# Designing a nanobody against an archaeal DUF1894 protein

The binder covers a surface built mostly from β-strands, where hydrophobic side chains lie beside polar and charged ones. The target is a DUF1894 domain-containing protein from a Candidatus Woesearchaeota archaeon, and the binder is a 120-residue nanobody. Every structure and binding outcome here comes from computational prediction, not experiment.

Target sequence: MIVRRCSTKGAFEAIPEKNINLNLYKIKLKYETIADLPILVLIKYNNYEITCYKNGKLIIRKCEIKEEAEKIANKIYEDAK

Starting nanobody: EVQLAESGGGLVEPGGSLRLSCAASGRTSDIIYMGWGRQAPGKQRELVATILYTGEIIYVDSVKGRFTISRDNAKNTVYLQMNSLKPEDTAVYYCNANWRVSRRRTASSWGQGTQVTVSS

In silico complex, binder last:
Amino acid sequence: MIVRRCSTKGAFEAIPEKNINLNLYKIKLKYETIADLPILVLIKYNNYEITCYKNGKLIIRKCEIKEEAEKIANKIYEDAK
Amino acid sequence: EVQLAESGGGLVEPGGSLRLSCAASGRTSDIIYMGWGRQAPGKQRELVATILYTGEIIYVDSVKGRFTISRDNAKNTVYLQMNSLKPEDTAVYYCNANWRVSRRRTASSWGQGTQVTVSS
């Protein structure tokens, strides 16, 4: 997993190093879901807004600290298993 | 409720361009995403382009690189720029919005549709 800051302030992008098929259904079961679309879900976790793509890409918003974004990404990937 | 008014359809030759517009009214601050679907004769409606309030954009593969969705937040209006049009793009195009009714429930609104015909 590679985590980097987005051009948008307060946002990080998490990208898996290999193509994965992220289980969006399991994510929807564990998190408040703001939007549910064929290739992505937008969820709320604490004060964070997170876009979860089917290919495993995550956009973590309202997060200013890279280490926290890494923890959130790892949590979401584990919860999708 | 969210109401949608779309315009900009028409007849165009292959390779041509059209620009669709869709203005939203009503509970526009509750909109989660807006976009466009299309339905060709004898086929099911398919979403072709969507833009979320967070700025993420989704296209169906058949229109990537040819269609561009954009949004004017001040006007609650989305646009679909359709370039390099092909006969298989012929369809009724519907504006779509998904919006929050309550904490746990969302609803979809659809426009009346605008005909796009790509023909020699």
């Amino acid at each position: 997993m590679i985590v980097r800051r987005c051009s948008t302030k307060g946002a990080f992008e998490a990208i898996p190093e290999k193509n994965i098929n992220l289980n969006l259904y399991k994510i929807k079961l564990k998190y408040e879901t703001i939007a549910d679309l064929p290739i992505l879900v937008l969820i709320k976790y604490n004060n964070y807004e997170i876009t979860c793509y089917k290919n495993g890409k995550l956009i973590i918003r309202k997060c200013e600290i890279k280490e926290e974004a890494e923890k959130i990404a790892n949590k979401i990937y584990e919860d999708a298993k | 409720e969210v109401q949608l008014a779309e315009s900009g359809g028409g007849l165009v030759e292959p390779g041509g361009s059209l620009r669709l517009s869709c203005a939203a009214s009503g509970r526009t601050s509750d909109i989660i995403y807006m976009g466009w679907g299309r339905q060709a004769p004898g086929k099911q409606r398919e979403l072709v382009a969507t833009i979320l309030y967070t700025g993420e954009i989704i296209y169906v593969d058949s229109v990537k690189g040819r269609f561009t969705i954009s949004r004017d937040n001040a006007k609650n209006t989305v646009y679909l720029q359709m370039n390099s049009l092909k006969p298989e793009d012929t369809a009724v195009y519907y504006c779509n919005a998904n919006w929050r009714v309550s904490r746990r429930r969302t609803a979809s609104s659809w426009g009346q549709g605008t005909q796009v015909t790509v023909s020699s």

Numbering is sequential along each chain, not by an antibody scheme. At the start, the nanobody's CDR1 rests on target Ile34, Ala35 and Leu37. Its CDR2 lies across target Ile34, Leu37, Ile39, Leu40 and Leu42 and reaches the polar Glu49, Thr51 and Arg61. All mutations are in the nanobody, and each mutant is compared with its parent, the best design so far.

## 1. Thr54Gln

Predicted affinity for Thr54Gln is severely compromised. In the parent, this CDR2 threonine packs against target Leu42 and Arg61; the mutant cannot be placed on the target with confidence. Glutamine is longer and may not fit the space. The starting design remains the parent.

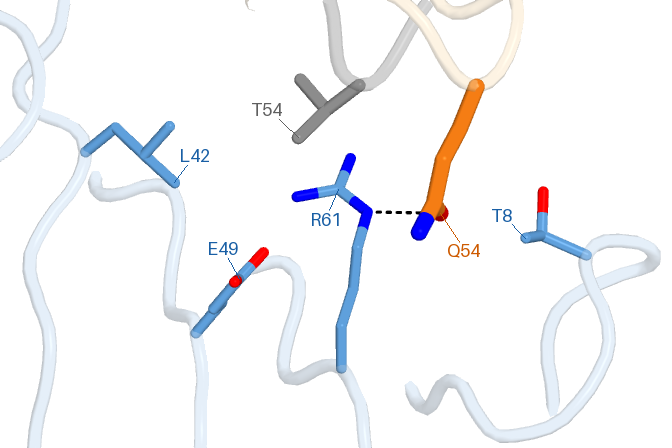
Thr54Gln near target Leu42, Glu49 and Arg61, with the old side chain gray, the new one orange and target residues blue. Here and below, any dashes link polar atoms that lie close in one sampled model; the text counts only contacts that most of the models share.

## 2. Arg100Tyr

Given Arg100Tyr, the model expects diminished binding. The CDR3 arginine only grazes target Thr33 and Ile34, and tyrosine grazes Ile34 alone. Such faint contacts do not explain the decline. The parent is unchanged.

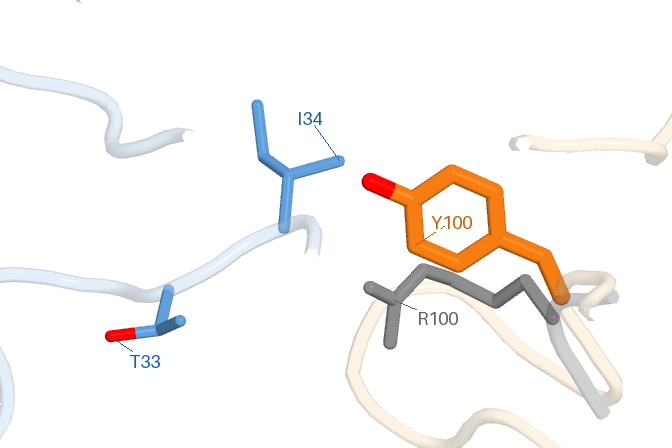
Arg100Tyr beside target Thr33 and Ile34.

## 3. Ile58Val and Thr106Lys

In the prediction, Ile58Val with Thr106Lys appears to boost binding. In CDR2, the shorter valine keeps isoleucine's packing on target Ile39 and Leu40 but gives up Leu37, which nanobody Thr50 now meets.

In CDR3, Thr106 has no stable contact, whereas lysine packs against target Ile34 and hydrogen-bonds to the backbone of Thr33 and Ile34. Its long chain suits a hydrophobic neighbour, and its amino group suits backbone carbonyls. This mutant cannot separate the two effects, and both mutations enter the parent.

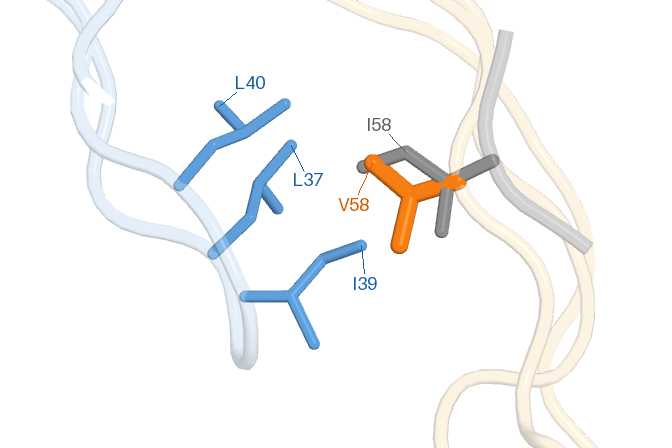
Ile58Val with target Leu37, Ile39 and Leu40.

## 4. Glu56Tyr

Predicted affinity for Glu56Tyr falls sharply. The CDR2 glutamate forms a salt bridge with target Arg61, hydrogen-bonds to Thr51 and packs against Thr51 and Ile59. With tyrosine, no reliable binding geometry emerges. A bulky neutral ring probably cannot replace a carboxylate beside arginine, and the parent keeps its glutamate.

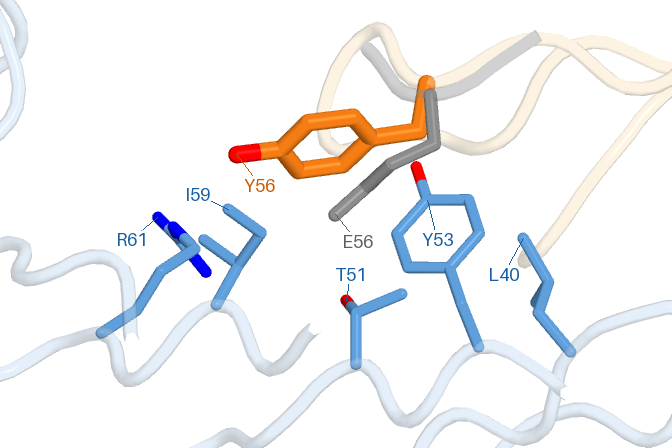
Glu56Tyr among target Thr51, Ile59 and Arg61.

## 5. Lys106Trp

With Lys106Trp, the model expects weaker binding. Tryptophan merely brushes target Thr33 and Ile34, losing lysine's backbone hydrogen bonds and its packing. A large rigid ring seems a poor substitute for a flexible chain with a donor at its tip. Lysine stays.

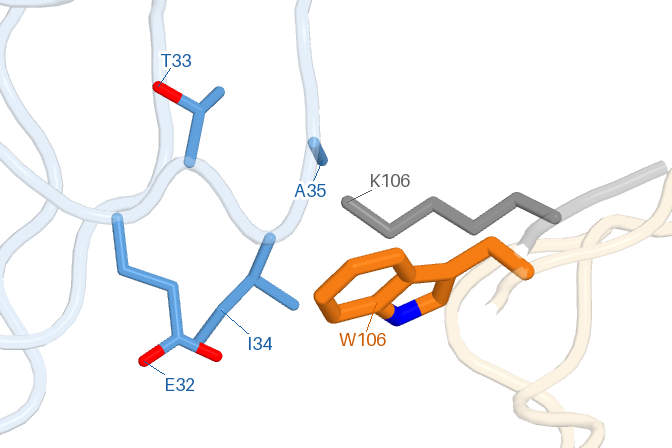
Lys106Trp beside target Thr33, Ile34 and Ala35.

## 6. Arg100Tyr

On the current parent, Arg100Tyr appears to improve predicted binding. Both side chains only skim target Ile34, so contacts offer no explanation. The same mutation fares worse in mutant 2, whose parent lacks Val58 and Lys106, suggesting that its effect depends on the background. Tyr100 is carried forward.

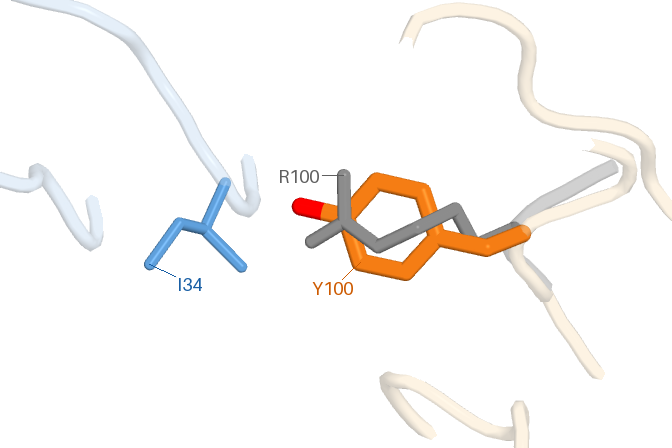
Arg100Tyr next to target Ile34.

## 7. Tyr53Trp

Predicted affinity for Tyr53Trp is greatly reduced. Nanobody Tyr53, in CDR2, packs against target Leu42 and hydrogen-bonds to Glu49, while tryptophan holds no lasting contact. Aromatic character alone seems insufficient: tyrosine offers a ring to the leucine and a well-placed hydroxyl to the carboxylate. The parent stands.

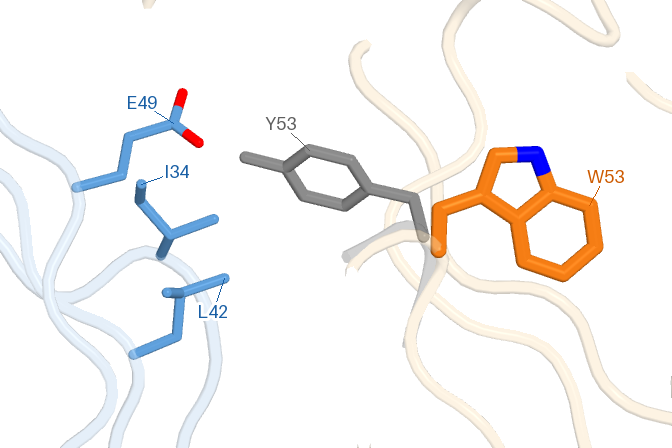
Tyr53Trp with target Ile34, Leu42 and Glu49.

## 8. Lys106Ser

Given Lys106Ser, expected binding is diminished. Serine loses the packing on target Ile34 and the backbone bonds to Thr33 and Ile34. It can donate a hydrogen bond but is probably too short to reach, like the original threonine. The parent retains lysine.

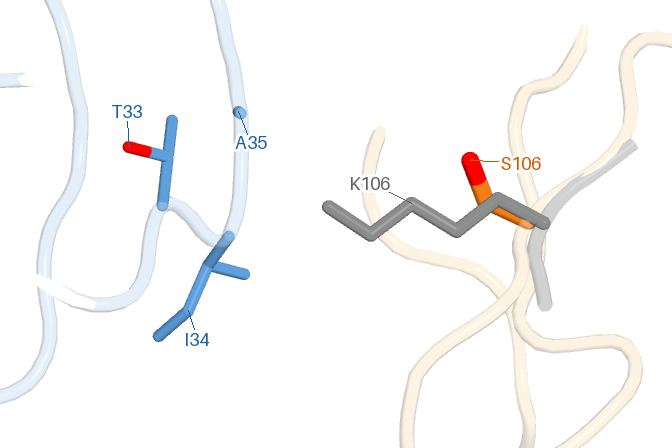
Lys106Ser near target Thr33, Ile34 and Ala35.

## 9. Tyr53Thr

In the prediction, Tyr53Thr appears to damage binding badly. Threonine maintains neither tyrosine's contact with target Leu42 nor its bond to Glu49, presumably because its hydroxyl sits too close to the main chain. Nanobody Lys106 also loses its bond to the target Ile34 backbone, so the disturbance extends beyond CDR2. The mutation is dropped.

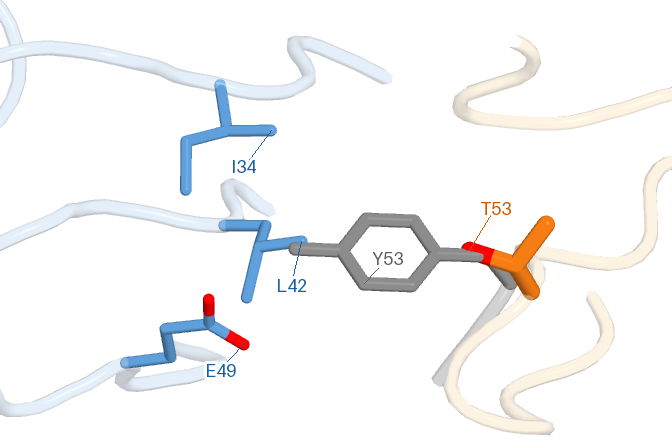
Tyr53Thr with target Ile34, Leu42 and Glu49.

## 10. Thr54Leu

Predicted affinity for Thr54Leu is heavily compromised. Threonine packs against target Arg61 in this parent, and the leucine mutant has no dependable placement. Polar glutamine and hydrophobic leucine fare alike, which points to size or shape as the likely limit. Thr54 stays.

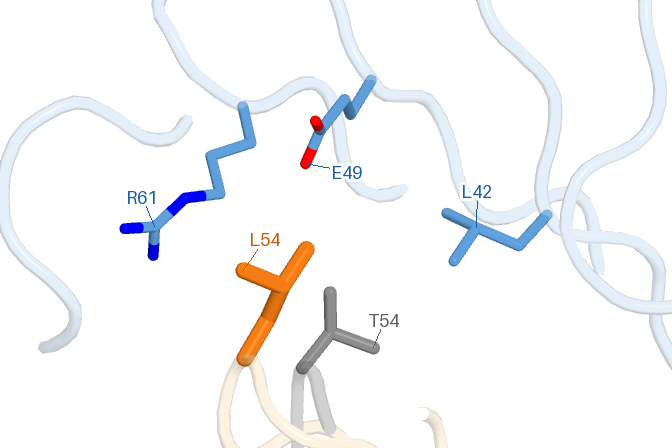
Thr54Leu near target Leu42, Glu49 and Arg61.

## 11. Leu52Phe and Lys106Phe

Given Leu52Phe and Lys106Phe, the model expects much weaker binding and finds no convincing arrangement of the complex. Leu52, in CDR2, normally packs against target Leu37 and Leu42, where a ring may be too bulky. Phenylalanine at 106 also lacks lysine's donor for the target backbone. Either change could be responsible, and neither is kept.

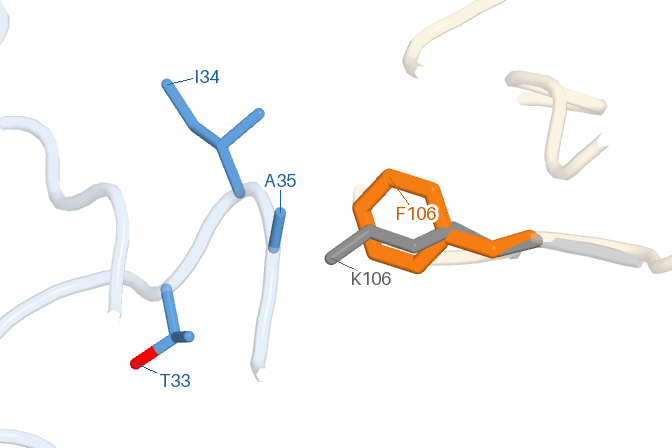
Lys106Phe, laid onto the earlier design's pose, beside target Thr33, Ile34 and Ala35.

## 12. Tyr53Gly and Tyr100Arg

Together, Tyr53Gly and Tyr100Arg appear to cut predicted binding steeply. Glycine has no side chain to meet target Leu42 or Glu49, while position 100 still just grazes Ile34. The other replacements of nanobody Tyr53 make glycine the likelier cause, although Tyr100Arg also undoes an earlier gain. Both tyrosines remain in the parent.

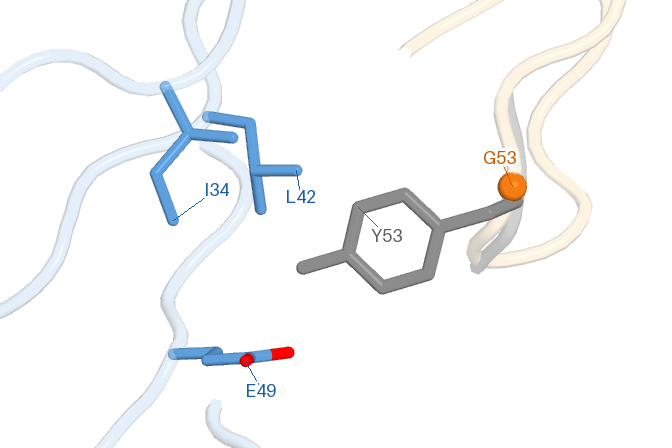
Tyr53Gly with target Ile34, Leu42 and Glu49.

## 13. Gly55Asp and Glu56Asp

Predicted affinity for Gly55Asp with Glu56Asp is improved. Position 55, in CDR2, has no stable target contact before or after. Asp56 preserves the salt bridge to target Arg61 and the hydrogen bond and packing with Thr51. It gives up Ile59 but adds a hydrogen bond to target Tyr53.

Nearby, nanobody Tyr53 gains packing on target Glu49, and nanobody Thr54 on target Leu42. The shorter acid may let CDR2 settle closer, but neither mutation is tested alone. Both pass into the parent.

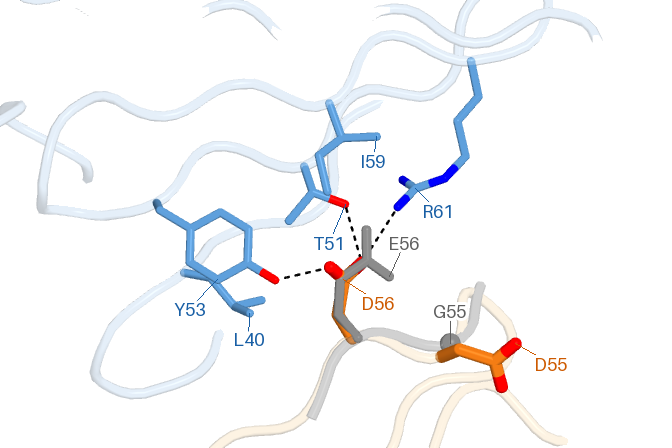
Gly55Asp and Glu56Asp near target Thr51, Tyr53, Ile59 and Arg61.

## 14. Tyr100Lys and Lys106Leu

With Tyr100Lys and Lys106Leu, the model expects reduced binding. Lys100 loses tyrosine's faint touch on target Ile34. Leu106 only brushes Ile34 and cannot make lysine's backbone hydrogen bonds, and nanobody Thr50 loses target Leu37. A lysine elsewhere in CDR3 does not seem to stand in for Lys106, though the two effects are entangled. The parent is unchanged.

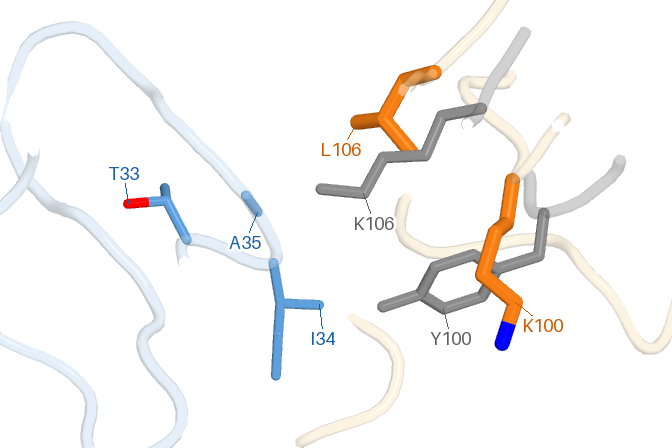
Tyr100Lys and Lys106Leu near target Thr33, Ile34 and Ala35.

## 15. Tyr53Leu and Thr54Ser

In the prediction, Tyr53Leu with Thr54Ser appears to compromise binding severely. Leucine keeps none of tyrosine's contacts with target Leu42 and Glu49. Serine, lacking threonine's methyl group, holds Leu42 but loses Arg61. Losing the tyrosine could account for the result, so serine's own effect is unknown. Neither is adopted.

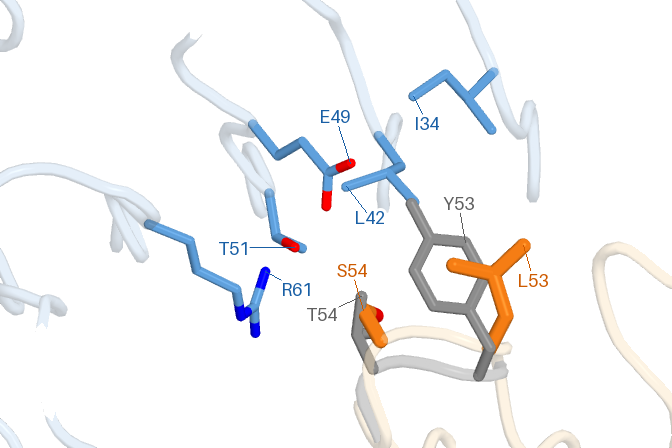
Tyr53Leu and Thr54Ser among target Leu42, Glu49 and Arg61.

## 16. Ile32Val and Asp56Arg

Predicted affinity for Ile32Val with Asp56Arg drops steeply, and the position of the nanobody becomes uncertain. Valine shortens a CDR1 side chain that packs against target Ile34. Arginine replaces the acid that engages target Thr51, Tyr53 and Arg61. Repulsion from Arg61 is a plausible cause, but valine may contribute. The parent stands.

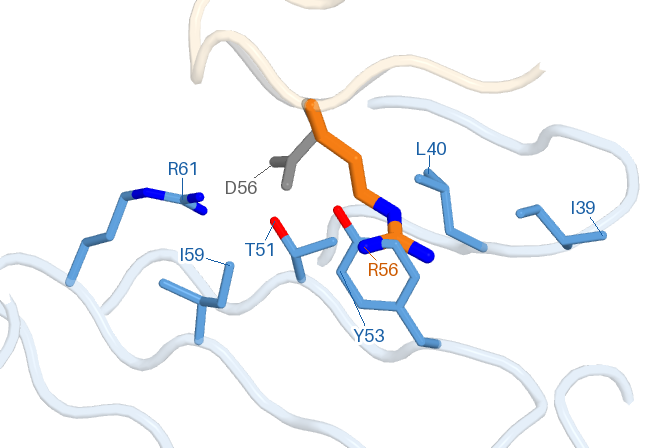
Asp56Arg, laid onto the earlier design's pose, with target Thr51, Tyr53 and Arg61.

## 17. Val101Thr

Given Val101Thr, the model expects essentially unaltered binding. Neither side chain at this CDR3 position makes lasting contact with the target, and their similar shapes probably leave the loop undisturbed. The parent keeps valine.

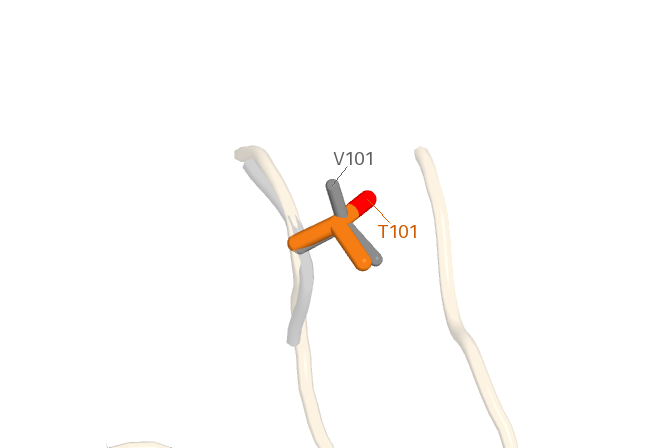
Val101Thr, with no target residue close enough to be drawn.

## 18. Thr50Ser and Asp56Ser

Thr50Ser with Asp56Ser appears to weaken predicted binding greatly. In CDR2, threonine's packing on target Leu37 fades to a light touch with Ser50. Ser56 still hydrogen-bonds to target Tyr53 but loses Thr51 and the Arg61 salt bridge. This fits a need for negative charge at 56, although the loss at 50 may also matter. Both are discarded.

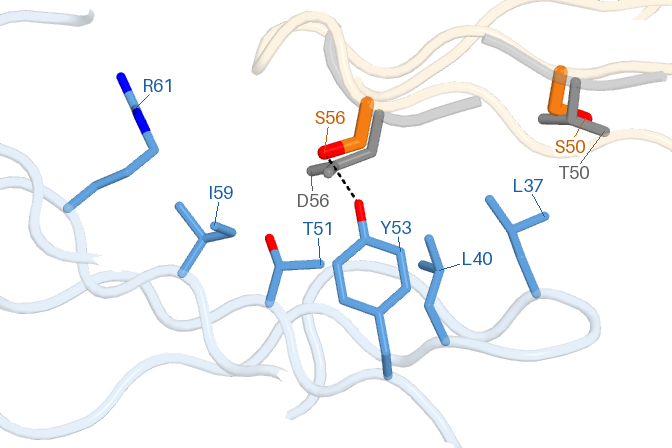
Thr50Ser and Asp56Ser with target Leu37, Thr51, Tyr53 and Arg61.

## 19. Lys106Ser

Predicted affinity for Lys106Ser is compromised on this parent too. Serine again loses lysine's packing on target Ile34 and its backbone bonds to Thr33 and Ile34. The preference for lysine therefore holds with Tyr100, Asp55 and Asp56 in both parents' common CDR framework varied only at 55 and 56. Lysine is retained.

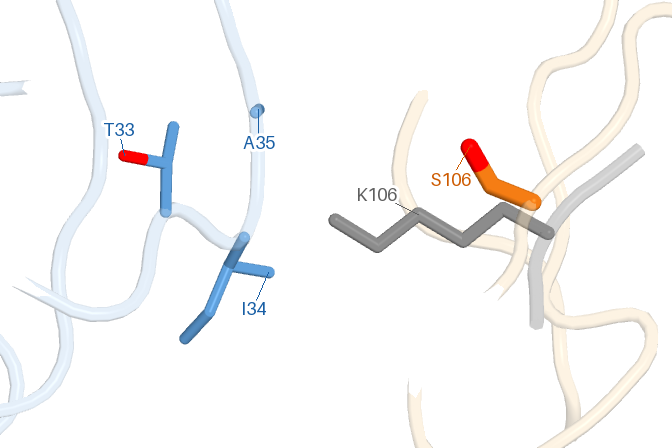
Lys106Ser beside target Thr33, Ile34 and Ala35.

## What the target wants from a binder

The best design is mutant 13, carrying Gly55Asp, Glu56Asp, Ile58Val, Arg100Tyr and Thr106Lys. Its interface is modelled with confidence, and it is predicted to bind far better than the starting nanobody.

Final nanobody: EVQLAESGGGLVEPGGSLRLSCAASGRTSDIIYMGWGRQAPGKQRELVATILYTDDIVYVDSVKGRFTISRDNAKNTVYLQMNSLKPEDTAVYYCNANWYVSRRRKASSWGQGTQVTVSS

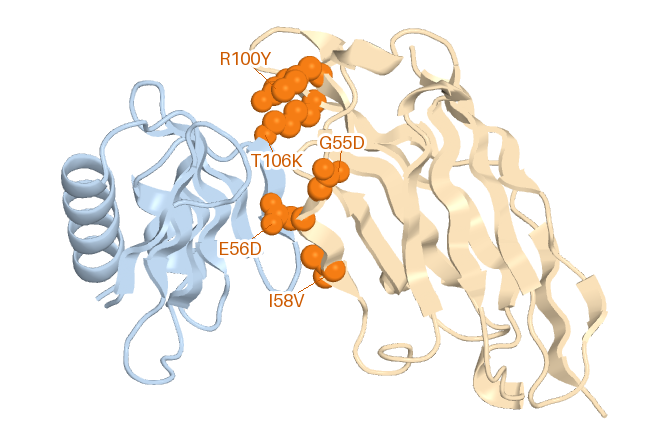
The final complex, with the target pale blue, the nanobody pale orange and side chains that differ from the start as orange spheres.

The predictions favor an interface carried mainly by CDR2. Nanobody position 53 calls for tyrosine, with its ring on target Leu42 and its hydroxyl at Glu49. Position 54 suits a compact threonine against target Leu42 and Arg61. Position 56 suits an acid that pairs with target Arg61, and the best design's aspartate also bonds to target Thr51 and Tyr53.

Around this core, nanobody Ile32, Tyr33, Thr50, Leu52 and Val58 cover the hydrophobic patch of target Ile34, Ala35, Leu37, Ile39, Leu40 and Leu42, though none is varied alone. In CDR3, the predictions favor lysine at 106, long enough to lie along target Ile34 and bond to the backbone. Tyrosine at 100 helps only in one of the backgrounds tried, and position 101 tolerates threonine.

The predictions argue against replacing nanobody Tyr53, enlarging Thr54, removing the negative charge at 56, or exchanging Lys106 for a short or hydrophobic side chain.